# Mutating a nanobody against a nucleotidyltransferase domain

The target is a polymerase beta nucleotidyltransferase domain-containing protein from Bacillota: MIPFIEEIEDIKNQLIKLYNPSKIILFGSCAKGIAKKDSDIDLCVIGDYDNKKNRLMDMLINIESYRDIDFILYRETEWIKYIQDTATFASLINREGVVLYG

The starting nanobody, numbered sequentially along its chain, is: QVQLVESGGALVQPGGSLRLSCAASGFTSRIMLMRWYRQAPGKEREWVAAIMRFGGYTTYEDSVKGRFTISRDDARNTVYLQMNSLKPEDTAVYYCAALDSESLHDDDGDYGYEHWGQGTQVTVSS

The predicted pose of the binder on its target:
Amino acid sequence: MIPFIEEIEDIKNQLIKLYNPSKIILFGSCAKGIAKKDSDIDLCVIGDYDNKKNRLMDMLINIESYRDIDFILYRETEWIKYIQDTATFASLINREGVVLYG
Amino acid sequence: QVQLVESGGALVQPGGSLRLSCAASGFTSRIMLMRWYRQAPGKEREWVAAIMRFGGYTTYEDSVKGRFTISRDDARNTVYLQMNSLKPEDTAVYYCAALDSESLHDDDGDYGYEHWGQGTQVTVSS
């Protein structure tokens, strides 16, 4: 069971509208169904951008939510490469996360 | 300053068990992933096991799957590697490594800079 589902759906819809990502994956405690009331929402967002830190800053400024969000960003080419290596952070997200979009 | 301190390495007999610890301190950004690596004499360093900071997601290199278990104590920023059914080919210096959020959010991503410990020797021999 995914906690905070209405808030997560709203964040997902904002991301799609503003950034047109190719995929959004929920991971961490919310995806595992073990989130506490003060847990962050952990979202992996796959899409195109020129600079990762600039895109992250733009997302933190423009995405509205009641609780803290921890964004992890990958380009599509990075994602494809990283998920083939079982030692990467991306491979863990790919295995354990919940695909919300894409 | 960032520190990773491994402990628990020892000489054990084949079939034995050993538990390694890695204590992390001095990080100014969140630790996202902790990994164990090992390096046998004359060999390249190889990945062994990893654990994601939150959610407790784990992954293992195939040769240790079912024998080794990685776990963590978030309150102490400490990671453990429980090694069971040890074999002579597990003989190596074991290293702990941590990928923090500053490094992960850099353009190098998952292959960004890791902080490393100095290692602890595990020897499996009769």

All structures and effects on binding here are a model's predictions, presumably reasonable but never measured.

## 1. What does F54K do in CDR2?

The predicted effect is positive. Binder Phe54 rests against target Phe27 and Asp42. Lysine keeps both contacts and adds salt bridges to target Asp40, Asp42 and Asp70, so a flexible cation probably suits this acidic cluster better than a nonpolar ring. This candidate becomes the template, the design on which further mutations are made.

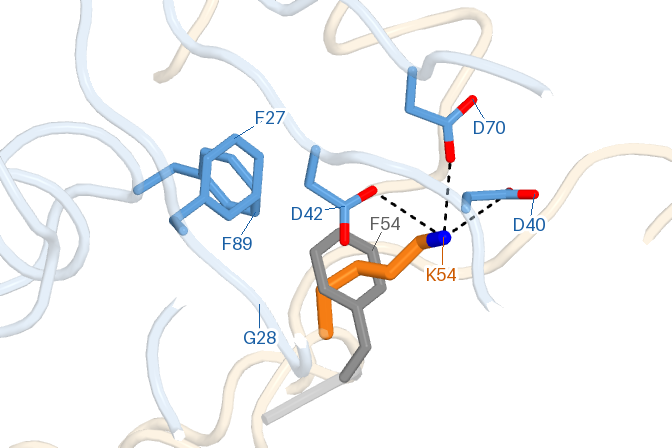
F54K near target Phe27, Asp40, Asp42 and Asp70, with the old side chain gray, the new one orange and target residues blue. The close-ups each come from a single predicted structure, whose polar contacts are dashed; some don't hold up in repeat predictions, and the text doesn't count them.

## 2. How does the template respond to G55A/H105L/Y113E?

The predicted effect is strongly negative. In the template, Gly55 hydrogen-bonds through its backbone to target Lys32, His105 touches target Leu56 and bonds to the Phe71 backbone, and binder Tyr113 has no steady partner. The candidate cannot be placed reliably on the target, so contacts cannot identify the cause.

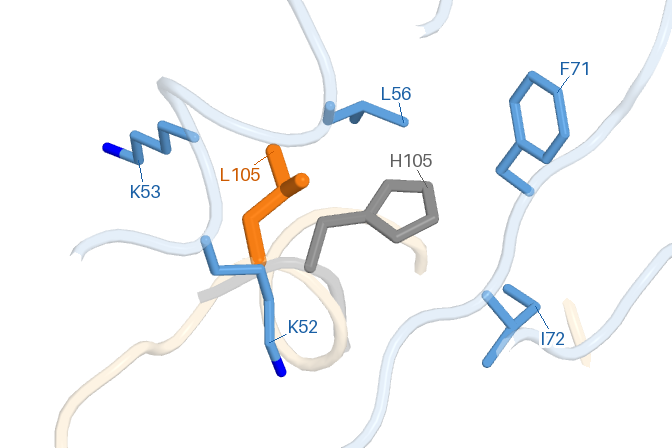
H105L beside target Leu56, Phe71 and Ile72.

## 3. What follows from T59Y/Y111D?

This pair has a strongly negative predicted effect. The binder shifts, losing the hydrogen bonds from its Thr59 to the target's Thr86 backbone and from its Tyr111 to target Asp85. The new tyrosine meets target Leu92 and Glu96, and the aspartate meets Tyr74 and Tyr82. Added bulk in CDR2 or charge repulsion in CDR3 could be responsible.

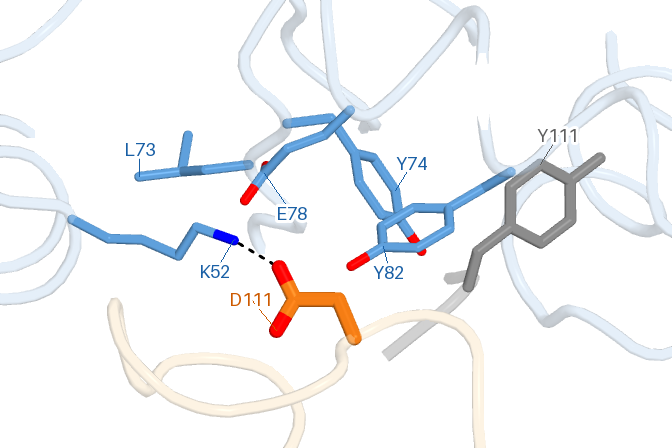
Y111D near target Tyr74 and Tyr82, with the old binder laid onto the new pose.

## 4. How does CDR2 take K54L/G55R/T58I?

The predicted effect is strongly negative, and no dependable binding arrangement emerges. Leucine cannot form the salt bridges of binder Lys54. Binder Gly55 and Thr58 bond through their backbones to target Lys32 and Arg95, and an arginine near Lys32 might be crowded or repelled. The three contributions cannot be separated.

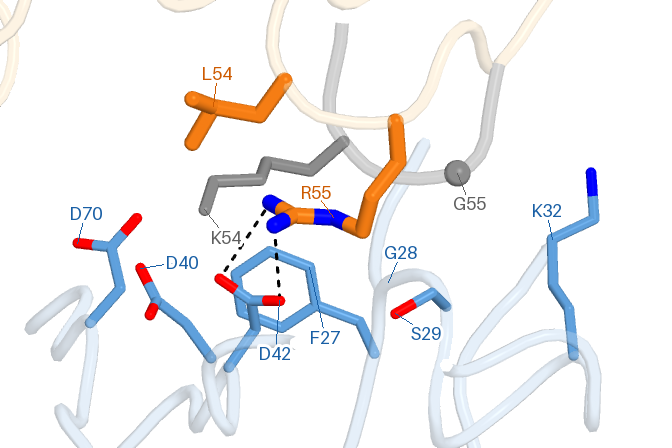
K54L and G55R near target Lys32, Asp40, Asp42 and Asp70.

## 5. What comes of M32D/M52Y/T59V?

A large negative effect is predicted. Binder Met32 and Met52 both lie against target Phe89. Aspartate at 32 loses that contact, while tyrosine at 52 keeps it but gives up target Phe27 and Leu92. Valine at 59 lacks the hydroxyl that bonds to the target's Thr86 backbone. Poorer coverage of this hydrophobic patch is a plausible cause.

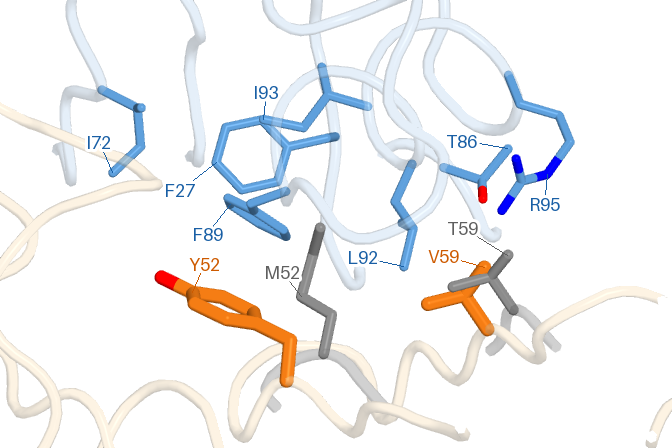
M52Y and T59V among target Phe27, Thr86, Phe89 and Leu92.

## 6. Does G109A in CDR3 matter?

Yes, its predicted effect is strongly negative. Binder Gly109 only grazes target Lys52 and Tyr82, and alanine has no steady contact, so direct interactions explain little. Elsewhere, some contacts form while bonds to target Lys52, Asp70 and Arg95 disappear. The loop may need a backbone shape that glycine adopts more easily.

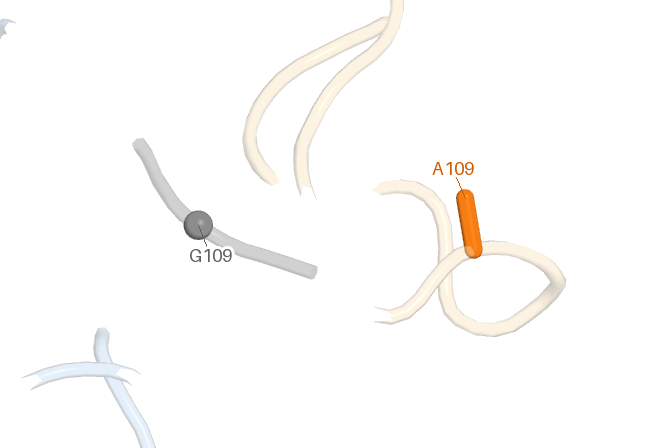
G109A, with the old binder laid onto the new pose and no target residue close enough to draw.

## 7. What happens with M32H/D106S?

The effect is predicted to be negative. Histidine at 32 keeps target Phe89 and adds Ile72, but serine at 106 loses the backbone hydrogen bond to target Lys52. Binder Lys54 also parts from target Phe27 and Asp70. These losses may outweigh the added packing.

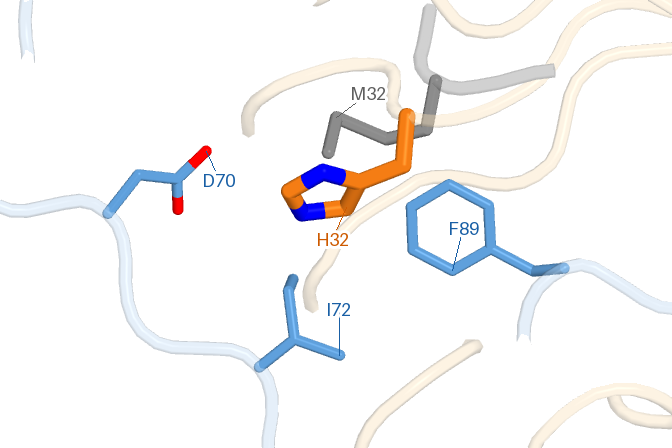
M32H beside target Asp70, Ile72 and Phe89.

## 8. How does R30Q/H105L/D107W fare?

Its predicted effect is negative. The salt bridges from binder Arg30 to target Asp70 and from binder Asp107 to target Arg75 both vanish, although tryptophan still leans on Arg75. Leucine at 105 touches target Lys53 and Leu56 but loses histidine's bond to the Phe71 backbone. Packing seems a poor substitute for these polar links.

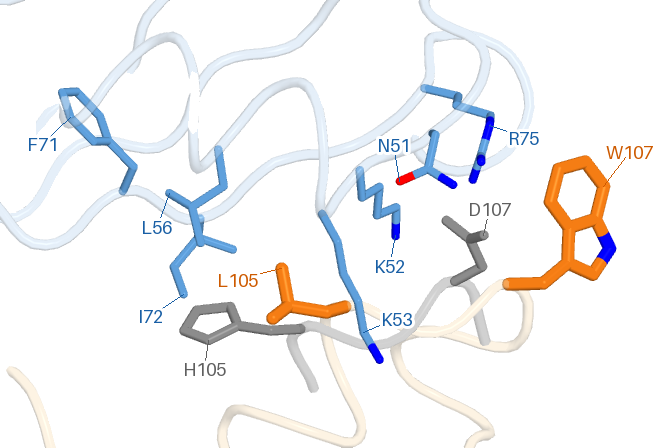
H105L and D107W near target Lys53, Leu56, Phe71 and Arg75.

## 9. What does CDR3 make of L104V/D110S?

The predicted effect is strongly negative, leaving the binder's placement uncertain. In the template, Leu104 touches target Phe89, while Asp110 nestles among target Tyr74, Tyr82, Thr88 and Phe89, hydrogen-bonding to Tyr74 and the backbone of Phe89 and Ala90. Serine probably cannot span that network, though the shorter valine may also contribute.

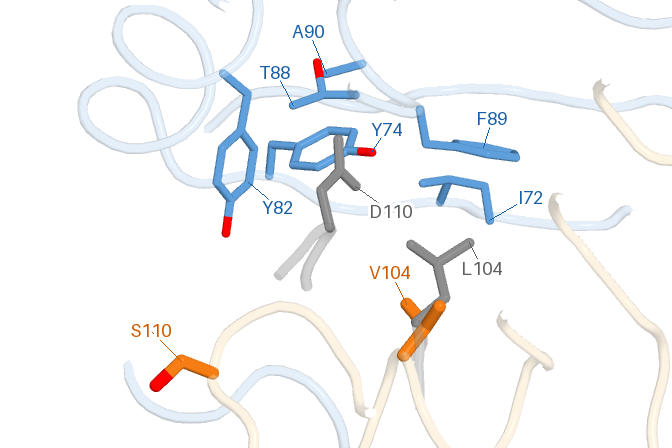
L104V and D110S near target Tyr74, Phe89 and Ala90, with the candidate laid onto the template's pose.

## 10. Where does M32H/L33Y/D107E lead?

It leads to a strongly negative predicted effect. Histidine at 32 loses target Phe89, which tyrosine at 33 still touches. Glutamate at 107 preserves the bonds to target Lys52 and Arg75 and adds one to Asn51. Crowding in CDR1 is one possible cause, and hydrogen bonds to target Phe71 and Arg95 are lost elsewhere.

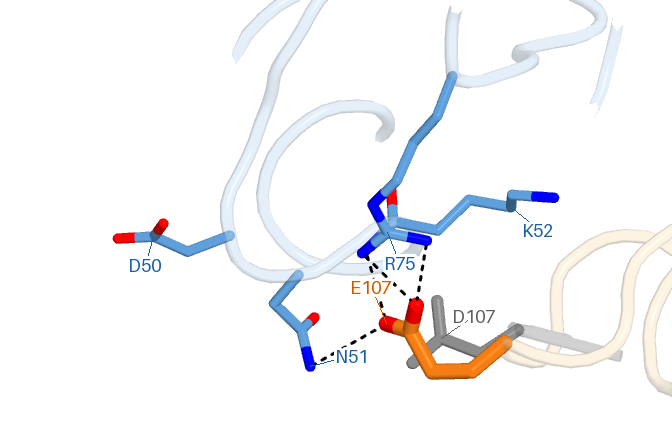
D107E beside target Asn51, Lys52 and Arg75.

## 11. What is the effect of L33V/K54L/D107G?

It is predicted to be negative. Valine at 33 still reaches target Phe89, but leucine at 54 merely touches target Asp42, forfeiting lysine's salt bridges, and glycine at 107 drops the bridge to target Arg75. Binder Arg53 now pairs with target Asp70, apparently without making up the difference.

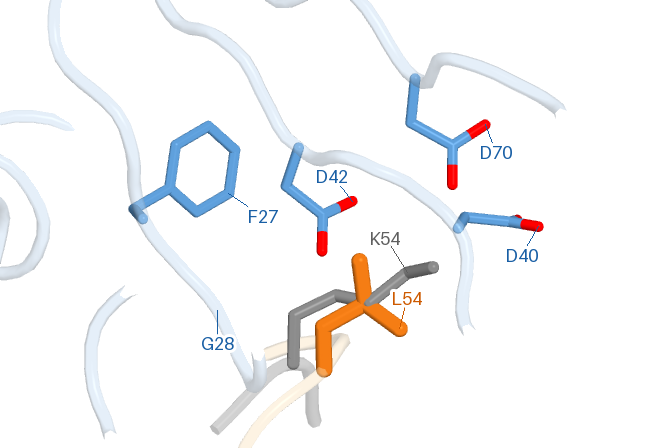
K54L facing target Asp40, Asp42 and Asp70.

## 12. How does Y57S/H105N compare with the template?

The predicted effect is positive. Binder Tyr57 lies against target Lys32 and Glu96 and bonds to the Gly28 backbone, whereas serine hydrogen-bonds to both charged residues. Asparagine at 105 keeps histidine's contacts, touches target Ile72 and adds a bond to the Leu73 backbone. An amide both donates and accepts hydrogen bonds, which may suit this strand. Either mutation could account for the gain, and both enter the template.

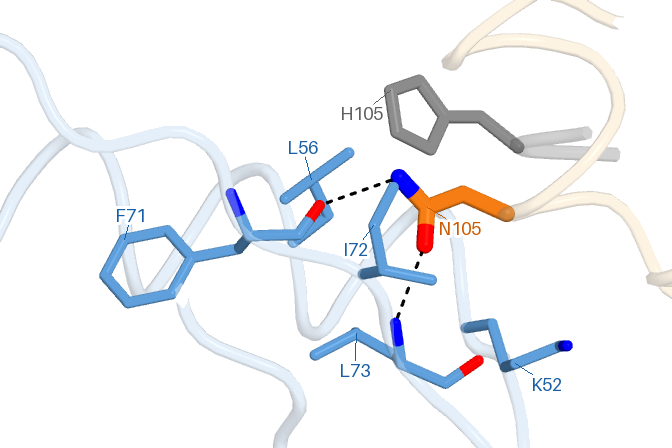
H105N alongside target Leu56, Phe71, Ile72 and Leu73.

## 13. What results from M32R/S101R/D106S?

Together they have a positive predicted effect. Arginine at 32 gives up methionine's contacts with target Phe27 and Ile72, keeps Phe89 and forms a salt bridge to Asp70. Binder position 101, previously just brushing target Ile72, also bridges to Asp70. Serine at 106 here retains the backbone bond to target Lys52. Charge pairing is the likely benefit, though no mutation is isolated. All three join the template.

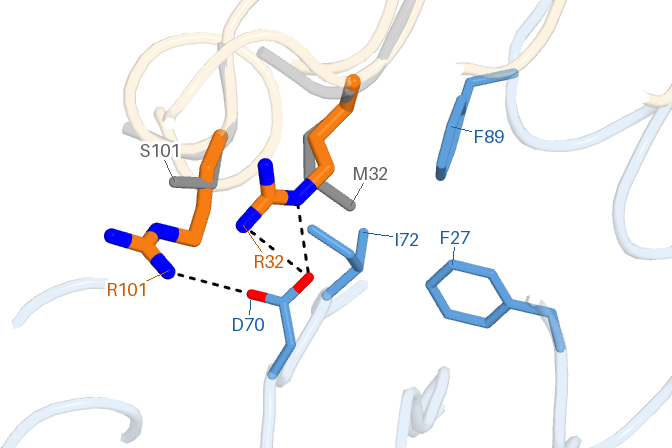
M32R and S101R near target Asp70, Ile72 and Phe89.

## 14. Does R35S/T58S make a difference?

The predicted effect is roughly neutral, so the template stays. Serine at 35 loses arginine's hydrogen bond to the target's Ala87 backbone, suggesting that this bond is dispensable. Position 58 bonds to target Arg95 through its own backbone, as serine continues to do.

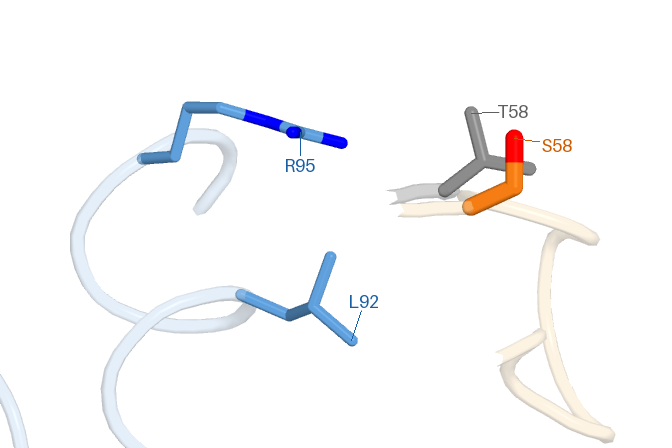
T58S beside target Leu92 and Arg95.

## 15. How does S57R/D110S turn out?

A strongly negative effect is predicted, with no trustworthy model of the complex. Arginine replaces the small serine that bonds to target Lys32 and Glu96, and the carboxylate of binder Asp110 is removed. Both candidates carrying D110S lack a reliable placement, which casts suspicion on it without isolating it.

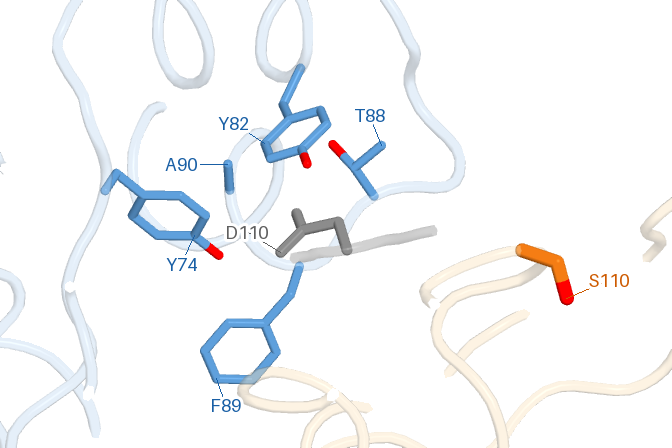
D110S among target Tyr74, Tyr82, Phe89 and Ala90, with the candidate laid onto the template's pose.

## 16. What about R35Y/D110E?

Here the predicted effect is strongly negative. Tyrosine at 35 only skims target Ala87, while glutamate at 110 reproduces aspartate's contacts. Nearby, binder Asp108 loses its backbone bond to target Tyr82. These modest changes hardly explain the outcome, though the longer acid might strain CDR3 or the ring might fit poorly.

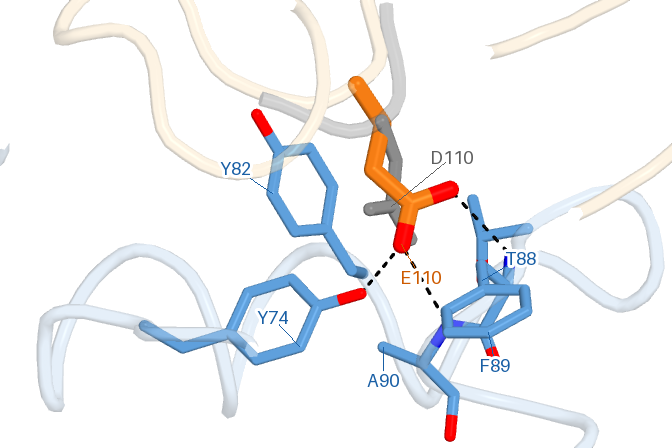
D110E among target Tyr74, Tyr82, Thr88, Phe89 and Ala90.

## 17. What does G55A do alone?

Its predicted effect is about neutral, and the template keeps glycine. Alanine maintains the backbone bond to target Lys32 and adds a contact with Gly28. A methyl group seems to fit, which points to the other mutations in candidate 2, although the template has changed since then.

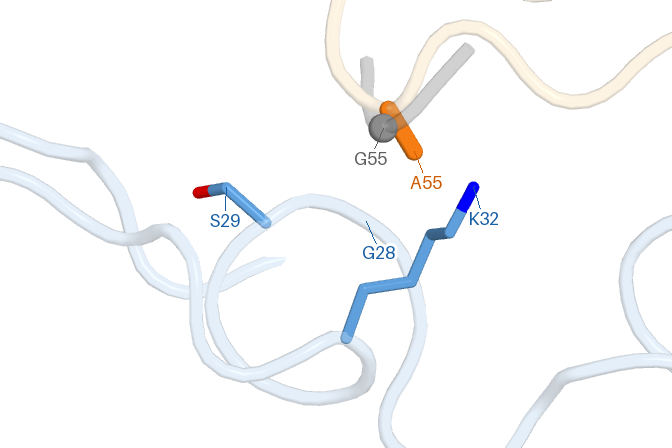
G55A next to target Gly28, Ser29 and Lys32.

## 18. How does CDR1 take R32W?

The predicted effect is large and negative. Tryptophan spreads over target Asp70, Phe71, Ile72 and Phe89 but loses arginine's salt bridge to Asp70. Covering that carboxylate with a bulky, uncharged ring probably costs more than the wider packing returns.

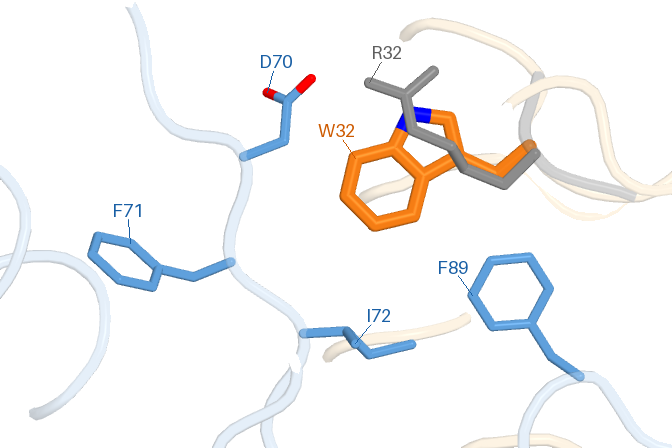
R32W against target Asp70, Phe71, Ile72 and Phe89.

## 19. What changes with K54H?

The predicted effect is essentially neutral, and lysine stays. Histidine touches and hydrogen-bonds to target Asp42 in place of the salt bridges to Asp40, Asp42 and Asp70. A polar partner for Asp42 may be enough, at least with binder Arg32 and Arg101 already engaging target Asp70.

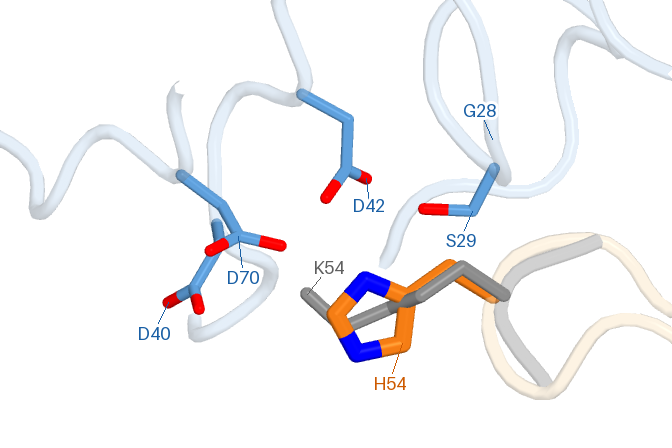
K54H facing target Asp40, Asp42 and Asp70.

## What does this target want from a binder?

The best design is candidate 13, which carries M32R/F54K/Y57S/S101R/H105N/D106S, with a strongly positive predicted effect relative to the start: QVQLVESGGALVQPGGSLRLSCAASGFTSRIRLMRWYRQAPGKEREWVAAIMRKGGSTTYEDSVKGRFTISRDDARNTVYLQMNSLKPEDTAVYYCAALDRESLNSDDGDYGYEHWGQGTQVTVSS

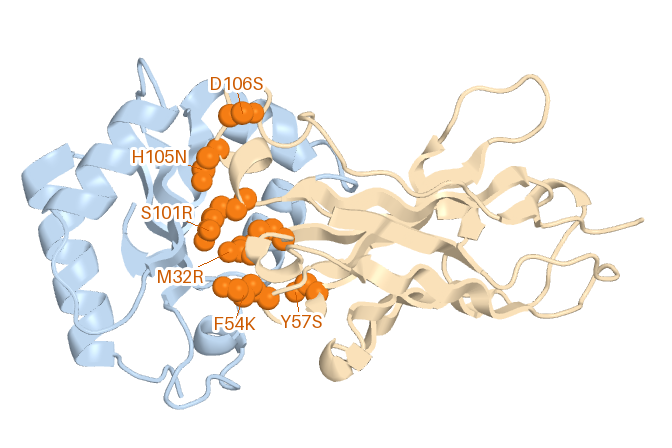
The final complex, with the target pale blue, the binder pale orange and side chains that differ from the start as orange spheres.

The predictions favor cationic or hydrogen-bonding partners for the target's Asp40, Asp42 and Asp70: lysine or histidine at binder position 54, and arginines at 32 and 101. Beside these, binder Leu33, Met52 and Leu104 provide hydrophobic cover for target Phe89.

They also favor compact polar side chains. Binder Ser57 and Asn105, introduced together, bond to target Lys32 and Glu96 and to the backbone of Phe71 and Leu73, respectively, and binder Thr59 reaches the target's Thr86 backbone. In CDR3, Asp110 appears to be an anchor, supported by Gly109, Tyr111 and an acid at 107 facing target Arg75.

The clearest things to avoid are tryptophan at binder position 32 and alanine at 109. Combined mutations also argue, less directly, against replacing Asp110, putting leucine at 54 or 105, or removing the charge at 107.